Binder design against rubrerythrin

The target, bacterial rubrerythrin: MEKSVKGTKTEKNLLASFAGESQARNRYTYFASVAKKAGFEQIAAIFLETAENEKEHAKRFFKFLEGGDLEITAAYPAGTIGDTGANLGAAATGENLRMD

The starting binder, an 89-residue minibinder: SKEEVKRRVEEIFEKLRDAARNNPAALKPILDELRKLIADNLSGGLKHMALKVADALEEFLEEHRNKPDAEEKLAVWKKMVIIIVEKNQ

This is the structural model for those sequences.
């Protein structure tokens, strides 16, 4: 069976990855709402599909964790919600960093 | 170069506008030109996102090319693609 990640750098990296996917998933639902209101239904669908993928990625990272509380330090986008073009740029940049 | 890619995006969108109006059968080949430009010049998440936008654009044109605001909306689609190209390092 696979070795425990408890107390390792990998444990912290997994939690940071879970948090990163979770924030991206939430942000993409906000971007979908903007796109829909702007009349770009097809772009809204991209954002919702991407949000679902991030939710599944987050779940996969979370399943490696073994309980307890863990303190981590990480940087994530602190806003903003812009127009659909700006939101696509932000999402594309985030996908580039997480694309694997 | 990034500037050359942006210029080619402009040219492709002019072709899309004309084809949407005058020759819908040409839309697919022109969208394939866009996909090739993306694949040749972008990588990673930028490429992945831009290809999804091209697929969404194809669906938009199938559904909306004959609407009164189609050309106005197409110009916004162009700007969205250019924003992704601008993010390319």
């Amino acid at each position: 069976m696979e070795k425990s990640v408890k107390g390792t750098k990998t444990e912290k990296n997994l939690l940071a990855s879970f948090a990163g996917e979770s924030q991206a998933r939430n942000r993409y639902t906000y971007f979908a709402s903007v796109a829909k209101k702007a009349g770009f239904e097809q772009i809204a669908a991209i954002f919702l599909e991407t949000a679902e993928n991030e939710k599944e990625h987050a779940k996969r990272f979370f399943k490696f964790l073994e309980g307890g509380d863990l303190e981590i330090t990480a940087a994530y986008p602190a806003g903003t919600i812009g127009d659909t073009g700006a939101n696509l740029g932000a999402a594309a940049t985030g996908e580039n960093l997480r694309m694997d | 170069s990034k500037e050359e890619v942006k210029r080619r995006v402009e040219e492709i969108f002019e072709k899309l506008r004309d084809a949407a109006r005058n020759n819908p059968a040409a839309l697919k080949p022109i969208l394939d030109e866009l996909r090739k430009l993306i694949a040749d010049n972008l990588s990673g998440g930028l490429k992945h996102m831009a290809l999804k936008v091209a697929d969404a654009l194809e669906e938009f044109l199938e559904e909306h090319r004959n609407k009164p605001d189609a050309e106005e909306k197409l110009a916004v689609w162009k700007k969205m693609v250019i924003i992704i190209v601008e993010k390319n390092q």

The site is mostly helical. On the target, Phe40, Ile43, Ile46 and Leu88 offer hydrophobic side chains beside a low surface formed by Gly85, Gly89, Ala91 and Ala92. Gln42 lies at one end, Asn96 and Met99 at the other. The binder covers this with its third and fourth helices.

All structures and changes in binding here come from computation, not experiment. Each design is compared with the working design, the best so far, and every swap is in the binder.

Design 1. The way I see the prediction, Leu46 to Met with Phe60 to Val is a large loss for binding. In the third helix, Leu46 rests on target Ala92 and Phe60 grazes target Gln42. The variant cannot be placed reliably, so its contacts offer no explanation. The starting binder remains the working design.

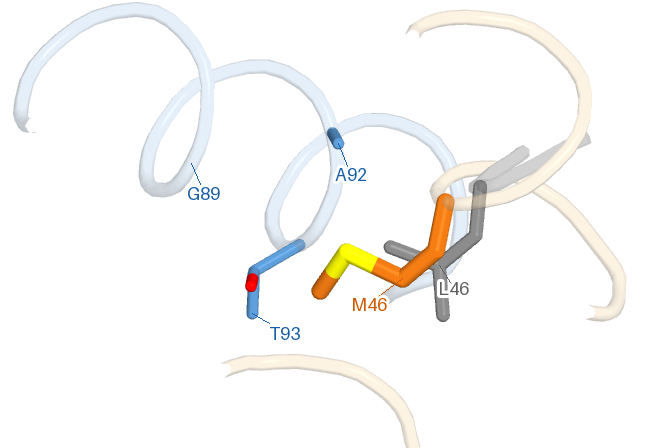
Leu46 to Met near target Gly89, Ala92 and Thr93, with the old side chain gray, the new one orange and target residues blue. Dashes in these pictures mark polar contacts in a single prediction; only those that persist from model to model count as bonds in the text.

Design 2. Glu59 to His with Val76 to Phe appears detrimental to predicted binding. Glu59 lies against target Gln42, and Val76, in the fourth helix, against target Phe40. A ring at 76 might crowd Phe40, but with the new pose uncertain, that is conjecture. Neither swap is kept.

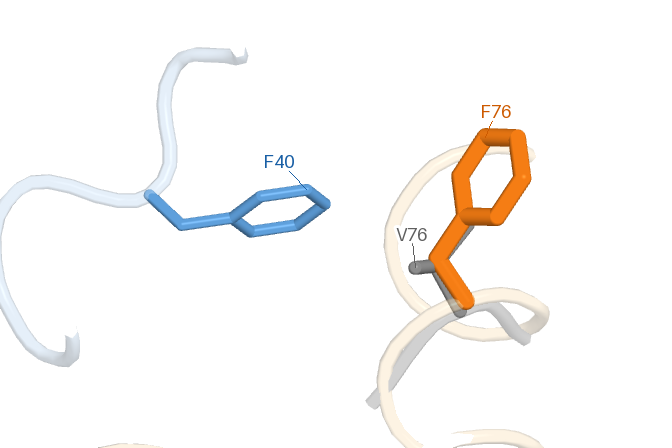
Val76 to Phe beside target Phe40.

Design 3. With Met49 to Lys and Phe60 to Leu, predicted affinity is much lower. Met49 covers target Leu88, Ala91 and Ala92, a nonpolar patch where lysine's charge would probably be costly to bury. No dependable pose emerges, and the swap near target Gln42 may also contribute. Both are dropped.

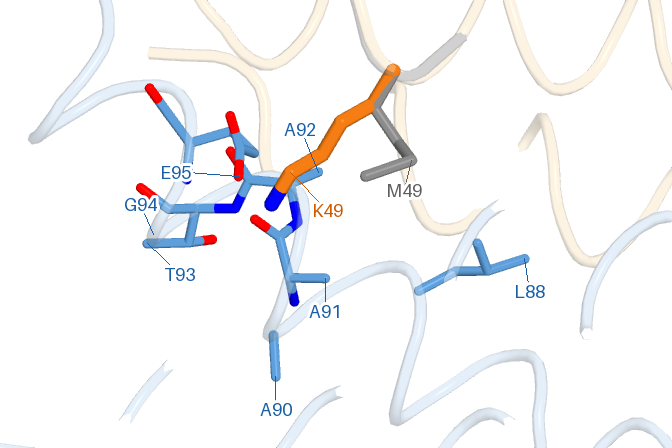
Met49 to Lys, with the variant laid onto the earlier pose, near target Leu88, Ala91, Ala92 and Glu95.

Design 4. The variant with Gly44 to Leu and Val53 to Ile has a looser modelled grip than before. Val53, in the third helix, spans target Ile43 and Leu88, whereas isoleucine holds only Leu88. Loop residue 44 gives up its faint contact with target Asn96 and Met99. Binder Gly45 also loses its backbone hydrogen bond to Asn96, and binder Met49 leaves Leu88, suggesting a shifted helix. The working design stands.

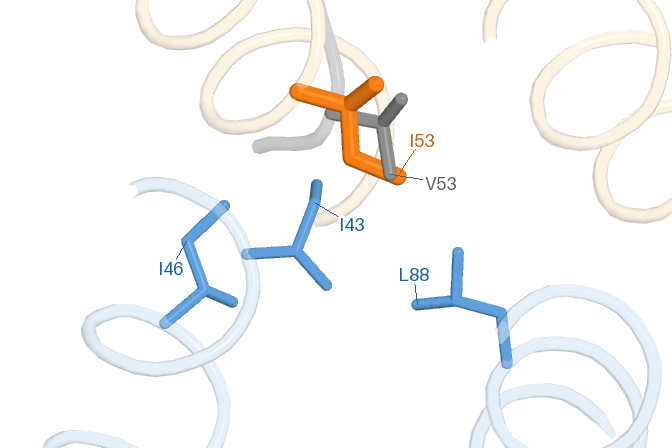
Val53 to Ile among target Ile43, Ile46 and Leu88.

Design 5. Carrying Trp77 to Tyr, the binder is expected to attach more firmly. This fourth-helix tryptophan touches target Phe40, Gln42 and Ile43; tyrosine keeps the hydrophobic pair and releases Gln42. The smaller ring may fit more comfortably, though the contacts alone do not account for the gain. This lone swap becomes part of the working design.

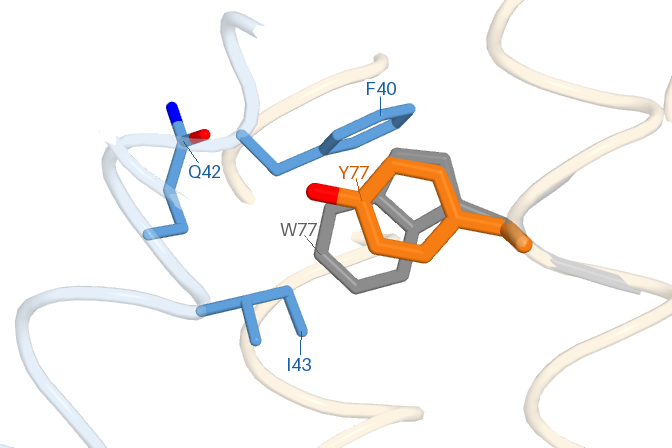
Trp77 to Tyr beside target Phe40, Gln42 and Ile43.

Design 6. I read Leu46 to Val with His48 to Arg as a predicted gain for binding. Arginine trades histidine's contact with target Met99 for a salt bridge to target Asp100, which suits its length and charge. Valine only skims target Ala92 and Asn96, where leucine sat against Ala92, while binder Ile84 gains target Leu88. Either swap could be responsible, and both carry forward.

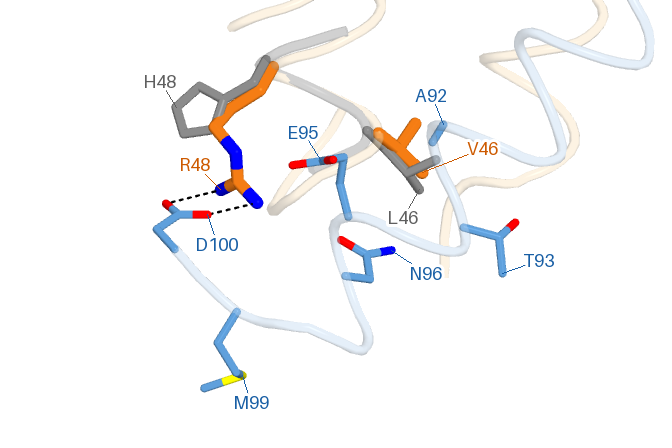
Leu46 to Val and His48 to Arg near target Ala92, Asn96, Met99 and Asp100.

Design 7. Glu59 to Asn with Phe60 to Leu appears harmful to computed binding. The shorter asparagine hardly reaches target Gln42, which glutamate lay against, and position 60 stays marginal there with either side chain. Reach at 59 may matter, although the swaps are not separated. Neither is retained.

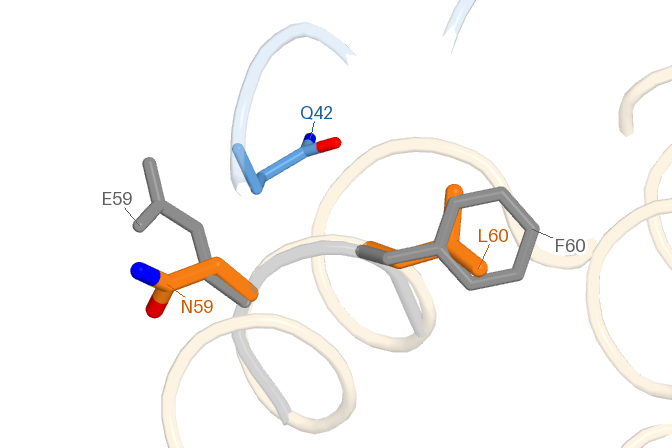
Glu59 to Asn and Phe60 to Leu beside target Gln42.

Design 8. For Gly45 to Gln, Phe60 to Leu and Ile83 to Thr together, predicted affinity is far lower. Position 45 loses its backbone hydrogen bond to target Asn96 and merely brushes target Glu54, perhaps because a side chain prevents the close approach glycine allows. Thr83 still meets target Gly85, but Leu60 drifts off Gln42 and binder Val53 loses target Ile43. All three are discarded.

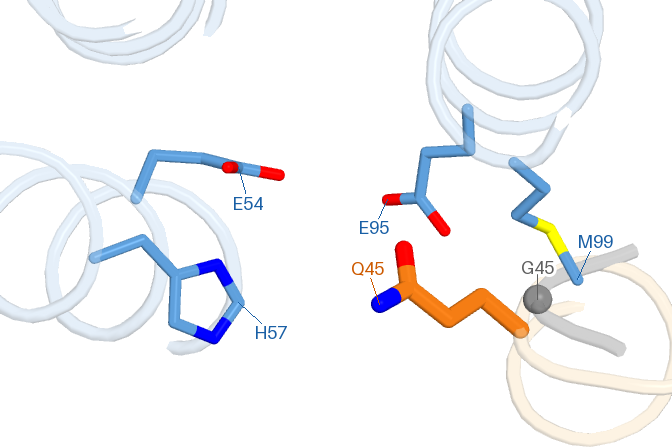
Gly45 to Gln, with the old binder laid onto the new pose, near target Glu54, His57, Glu95 and Met99.

Design 9. With Ala56 to Gly and Ile83 to Leu, the modelled grip is looser. Removing alanine's methyl leaves little against target Gln42, and glycine tends to destabilize helices. Leu83 meets target Gly85 as isoleucine does. A new hydrogen bond from binder Tyr77 to Gln42 is apparently not enough to compensate, and the working design is unchanged.

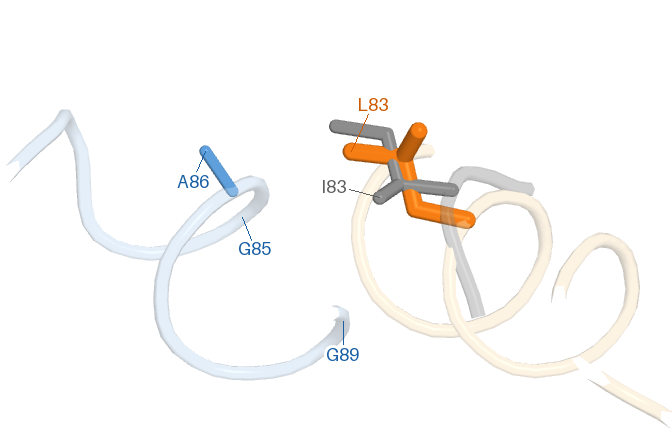
Ile83 to Leu near target Gly85, Ala86 and Gly89.

Design 10. Carrying Val53 to Met and Phe60 to Asn, the binder is predicted to attach much less firmly. Methionine keeps target Leu88 but loses Ile43, and Asn60 stays at the fringe of target Gln42. Binder Val46 gains target Asn96, yet the Gly45 hydrogen bond goes, as do the contacts of Met49 with Leu88 and Ala56 with Gln42. The resemblance to design 4 suggests limited room at 53. Both swaps are set aside.

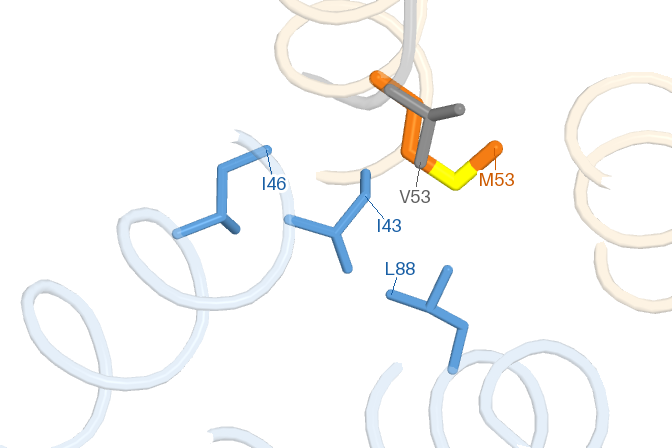
Val53 to Met among target Ile43, Ile46 and Leu88.

Design 11. As I see it, Val53 to Tyr with His64 to Ser is a large predicted loss. The ring meets target Ile46 and Leu88 instead of Ile43 and Leu88, and position 64 loses its slight touch on target Gln42. New contacts appear, including a salt bridge from binder Lys52 to target Glu49. However, the Gly45 hydrogen bond breaks and binder Met49 slides from target Leu88 and Ala91 toward Glu95. Bulk at 53 again seems to displace the helix, and neither swap stays.

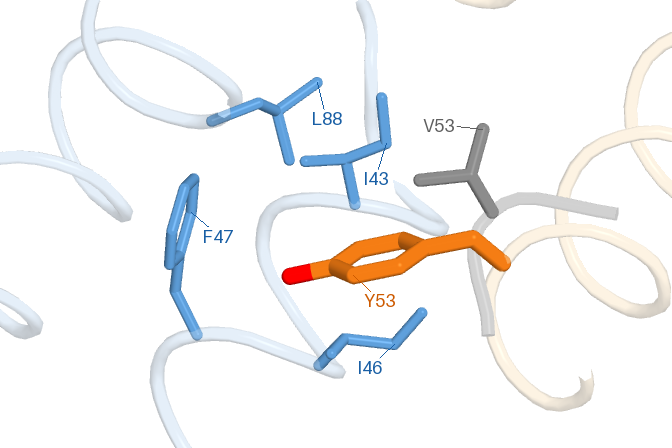
Val53 to Tyr among target Ile43, Ile46, Phe47 and Leu88.

Design 12. The combination of Arg48 to His, Lys73 to Gln and Lys87 to Ile appears strongly detrimental to predicted binding. His48 returns to target Met99, forfeiting the Asp100 salt bridge. Gln73 keeps target Phe40 but lacks lysine's hydrogen bond to the target Gly39 backbone. Ile87 spreads from target Gly89 onto Ala92 and Thr93, while binder Ile84 leaves Leu88. The lost polar anchors may outweigh the added packing. None is kept.

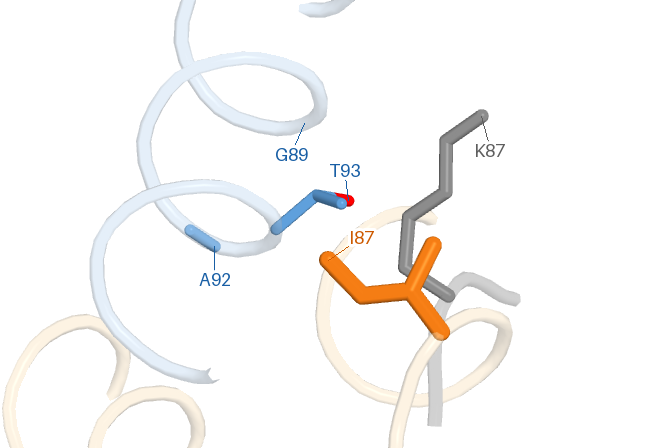
Lys87 to Ile near target Gly89, Ala92 and Thr93.

Design 13. With Arg48 to Trp and Lys52 to Phe, computed affinity is lower. Tryptophan lies across target Thr50, Glu95 and Met99 but cannot pair with Asp100. Phe52 meets target Ile46, as lysine does, and binder Ala56 gains target Ile43. This partly acidic edge seems to prefer positive charge to aromatic area. Arg48 and Lys52 stay.

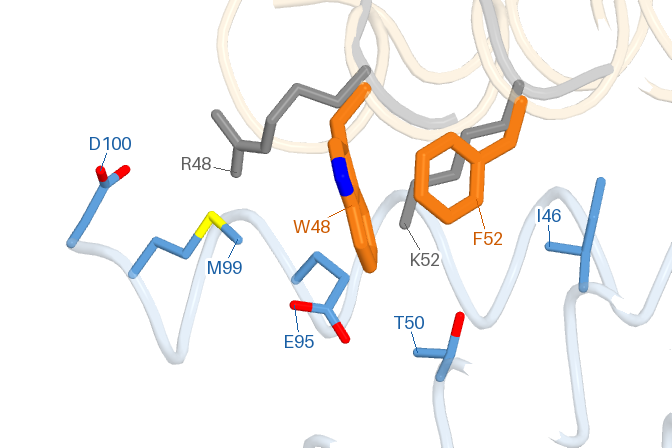
Arg48 to Trp and Lys52 to Phe near target Ile46, Thr50, Glu95, Met99 and Asp100.

Design 14. The variant with Glu59 to Arg and His64 to Glu has a tighter predicted grip. Arginine maintains the contact with target Gln42, and glutamate turns a glancing touch into a hydrogen bond with it, a natural pairing of carboxylate and amide. Binder Phe60 now settles against Gln42, and Ala56 reaches target Ile43. The pair shares the credit and enters the working design.

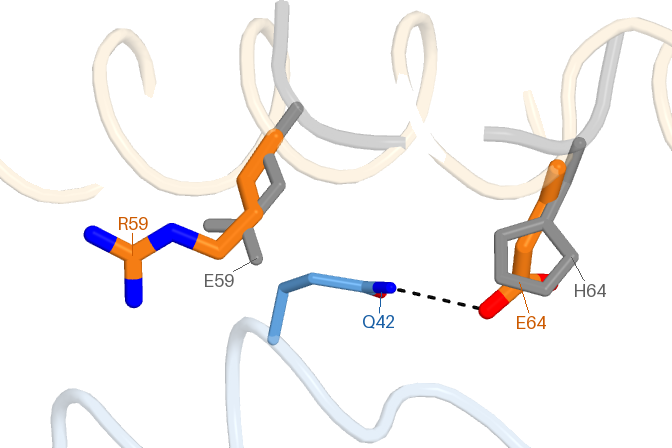
Glu59 to Arg and His64 to Glu around target Gln42.

Design 15. Carrying Ala39 to Glu and Met80 to Phe, the binder is expected to attach far less firmly. Met80, in the fourth helix, reaches target Phe40, Ile43, Thr84 and Leu88; here the ring meets only Leu88 and Gly89. Binder Met49 also loses Leu88, and Ala56 loses Ile43. The ring may lack room in this setting, though binder position 39, in the second helix and off the interface, could act through the fold. Neither swap is adopted.

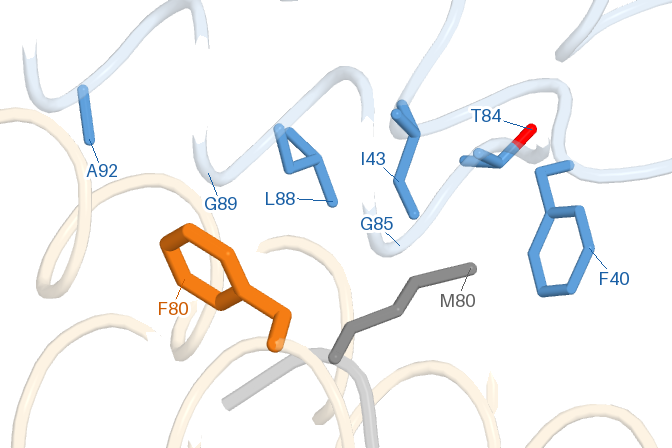
Met80 to Phe among target Phe40, Ile43, Thr84, Leu88 and Gly89.

Design 16. To my eye, Phe60 to Leu, Met80 to Glu and Lys87 to Glu add up to a large predicted loss. Leu60 still meets target Gln42, but Glu87 leaves target Gly89, and Glu80 touches only target Gly85 and Leu88. Binder Val53, Ile83 and Ile84 each lose a contact too. A carboxylate in this hydrophobic center is the likeliest cause, and all three swaps are dropped.

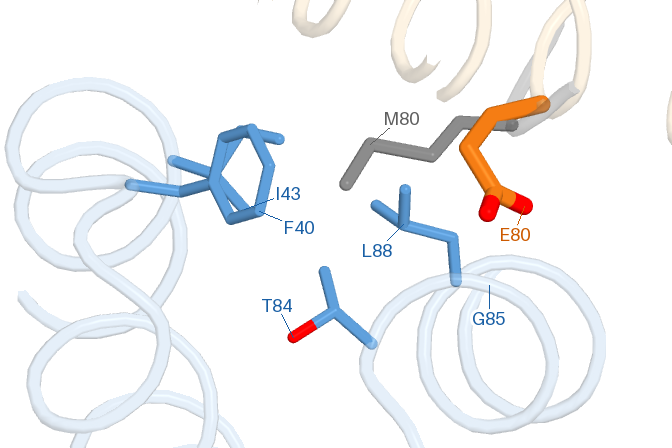
Met80 to Glu among target Phe40, Ile43, Thr84, Gly85 and Leu88.

Design 17. Arg59 to Glu with Met80 to Ile appears unfavorable for modelled binding. Glu59 only grazes target Gln42, and Ile80 retains just target Leu88. Binder Val53 and Ala56 both lose target Ile43, and Ile84 loses Leu88. Isoleucine is hydrophobic but probably too short to span what methionine does. The working design holds.

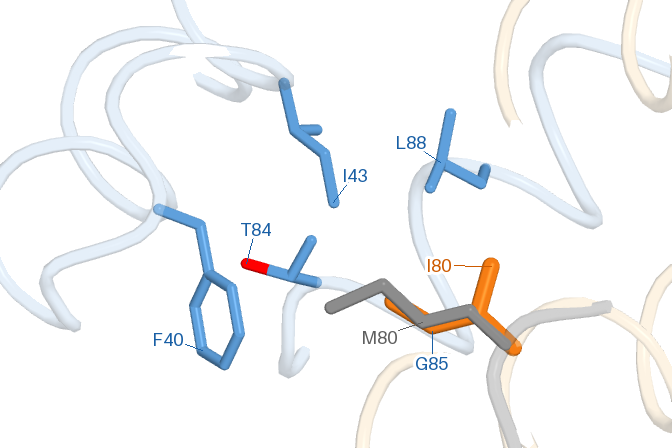
Met80 to Ile among target Phe40, Ile43, Thr84, Gly85 and Leu88.

Design 18. For Ala56 to Val with Ile83 to Tyr, predicted affinity is much lower. Val56 keeps target Gln42 and Ile43, and Tyr83 extends from target Gly85 to Ala86. Binder Lys79 gains a salt bridge to target Asp83, and Val46 a backbone hydrogen bond to target Asn96. Yet binder Phe60 and Glu63 let go of Gln42 and Val53 loses Ile43, so the extra bulk may tilt the binder. Both swaps are left behind.

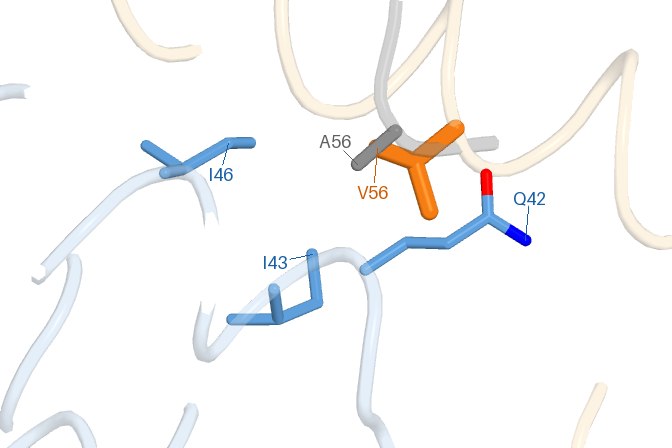
Ala56 to Val beside target Gln42, Ile43 and Ile46.

Design 19. With Glu4 to Ala, Val76 to Ala and Met80 to Phe, the predicted grip is tighter than before. Phe80 covers target Phe40, Ile43, Thr84 and Leu88, as methionine does, and adds Gly85. Ala76, a helical turn away, still touches Phe40, while position 4, in the first helix, stays off the target. Trimming 76 may provide room the ring lacks in design 15, but the absence of binder Glu39 or the swap at 4 could also matter. All three are kept.

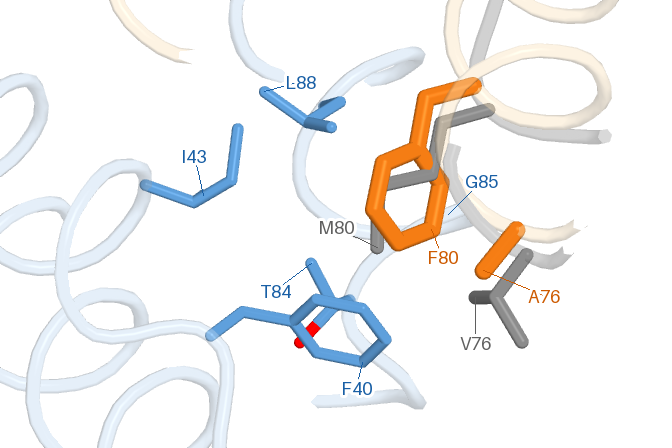
Met80 to Phe and Val76 to Ala near target Phe40, Ile43, Thr84, Gly85 and Leu88.

Design 19 is the best overall, with a confidently modelled interface and predicted binding far better than the start. Its sequence: SKEAVKRRVEEIFEKLRDAARNNPAALKPILDELRKLIADNLSGGVKRMALKVADALERFLEEERNKPDAEEKLAAYKKFVIIIVEKNQ

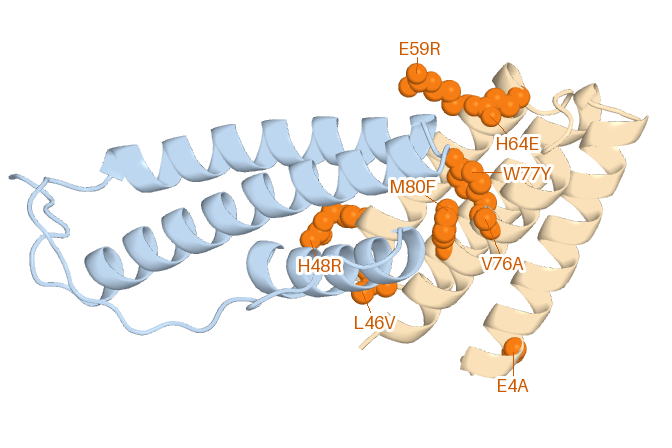
The whole final complex, with the target pale blue, the binder pale orange and side chains that differ from the start as orange spheres.

The predictions favor a close hydrophobic fit over target Phe40, Ile43 and Leu88. On the binder, that means compact Val53 and Ala56, Tyr77 in preference to tryptophan, and a far-reaching nonpolar residue at 80, either methionine or phenylalanine accompanied by Ala76. Met49, Ile83 and Ile84 cover the low surface from target Gly85 to Ala92.

At the edges, they favor polar anchors. Binder Gly45 hydrogen-bonds through its backbone to target Asn96, and Lys73 to the backbone of target Gly39. Arg48 serves the acidic end, although in the final model it meets the target Glu95 backbone and Met99 instead of Asp100. Binder Arg59, Phe60, Glu63 and Glu64 surround target Gln42, with the glutamates supplying hydrogen bonds.

They disfavor charge at binder positions 49 and 80, enlarging 45 or 53, resizing 56, and replacing Phe60, though each of these is seen only alongside other swaps. Added contacts are a poor guide by themselves, since several designs gain some while predicted binding falls.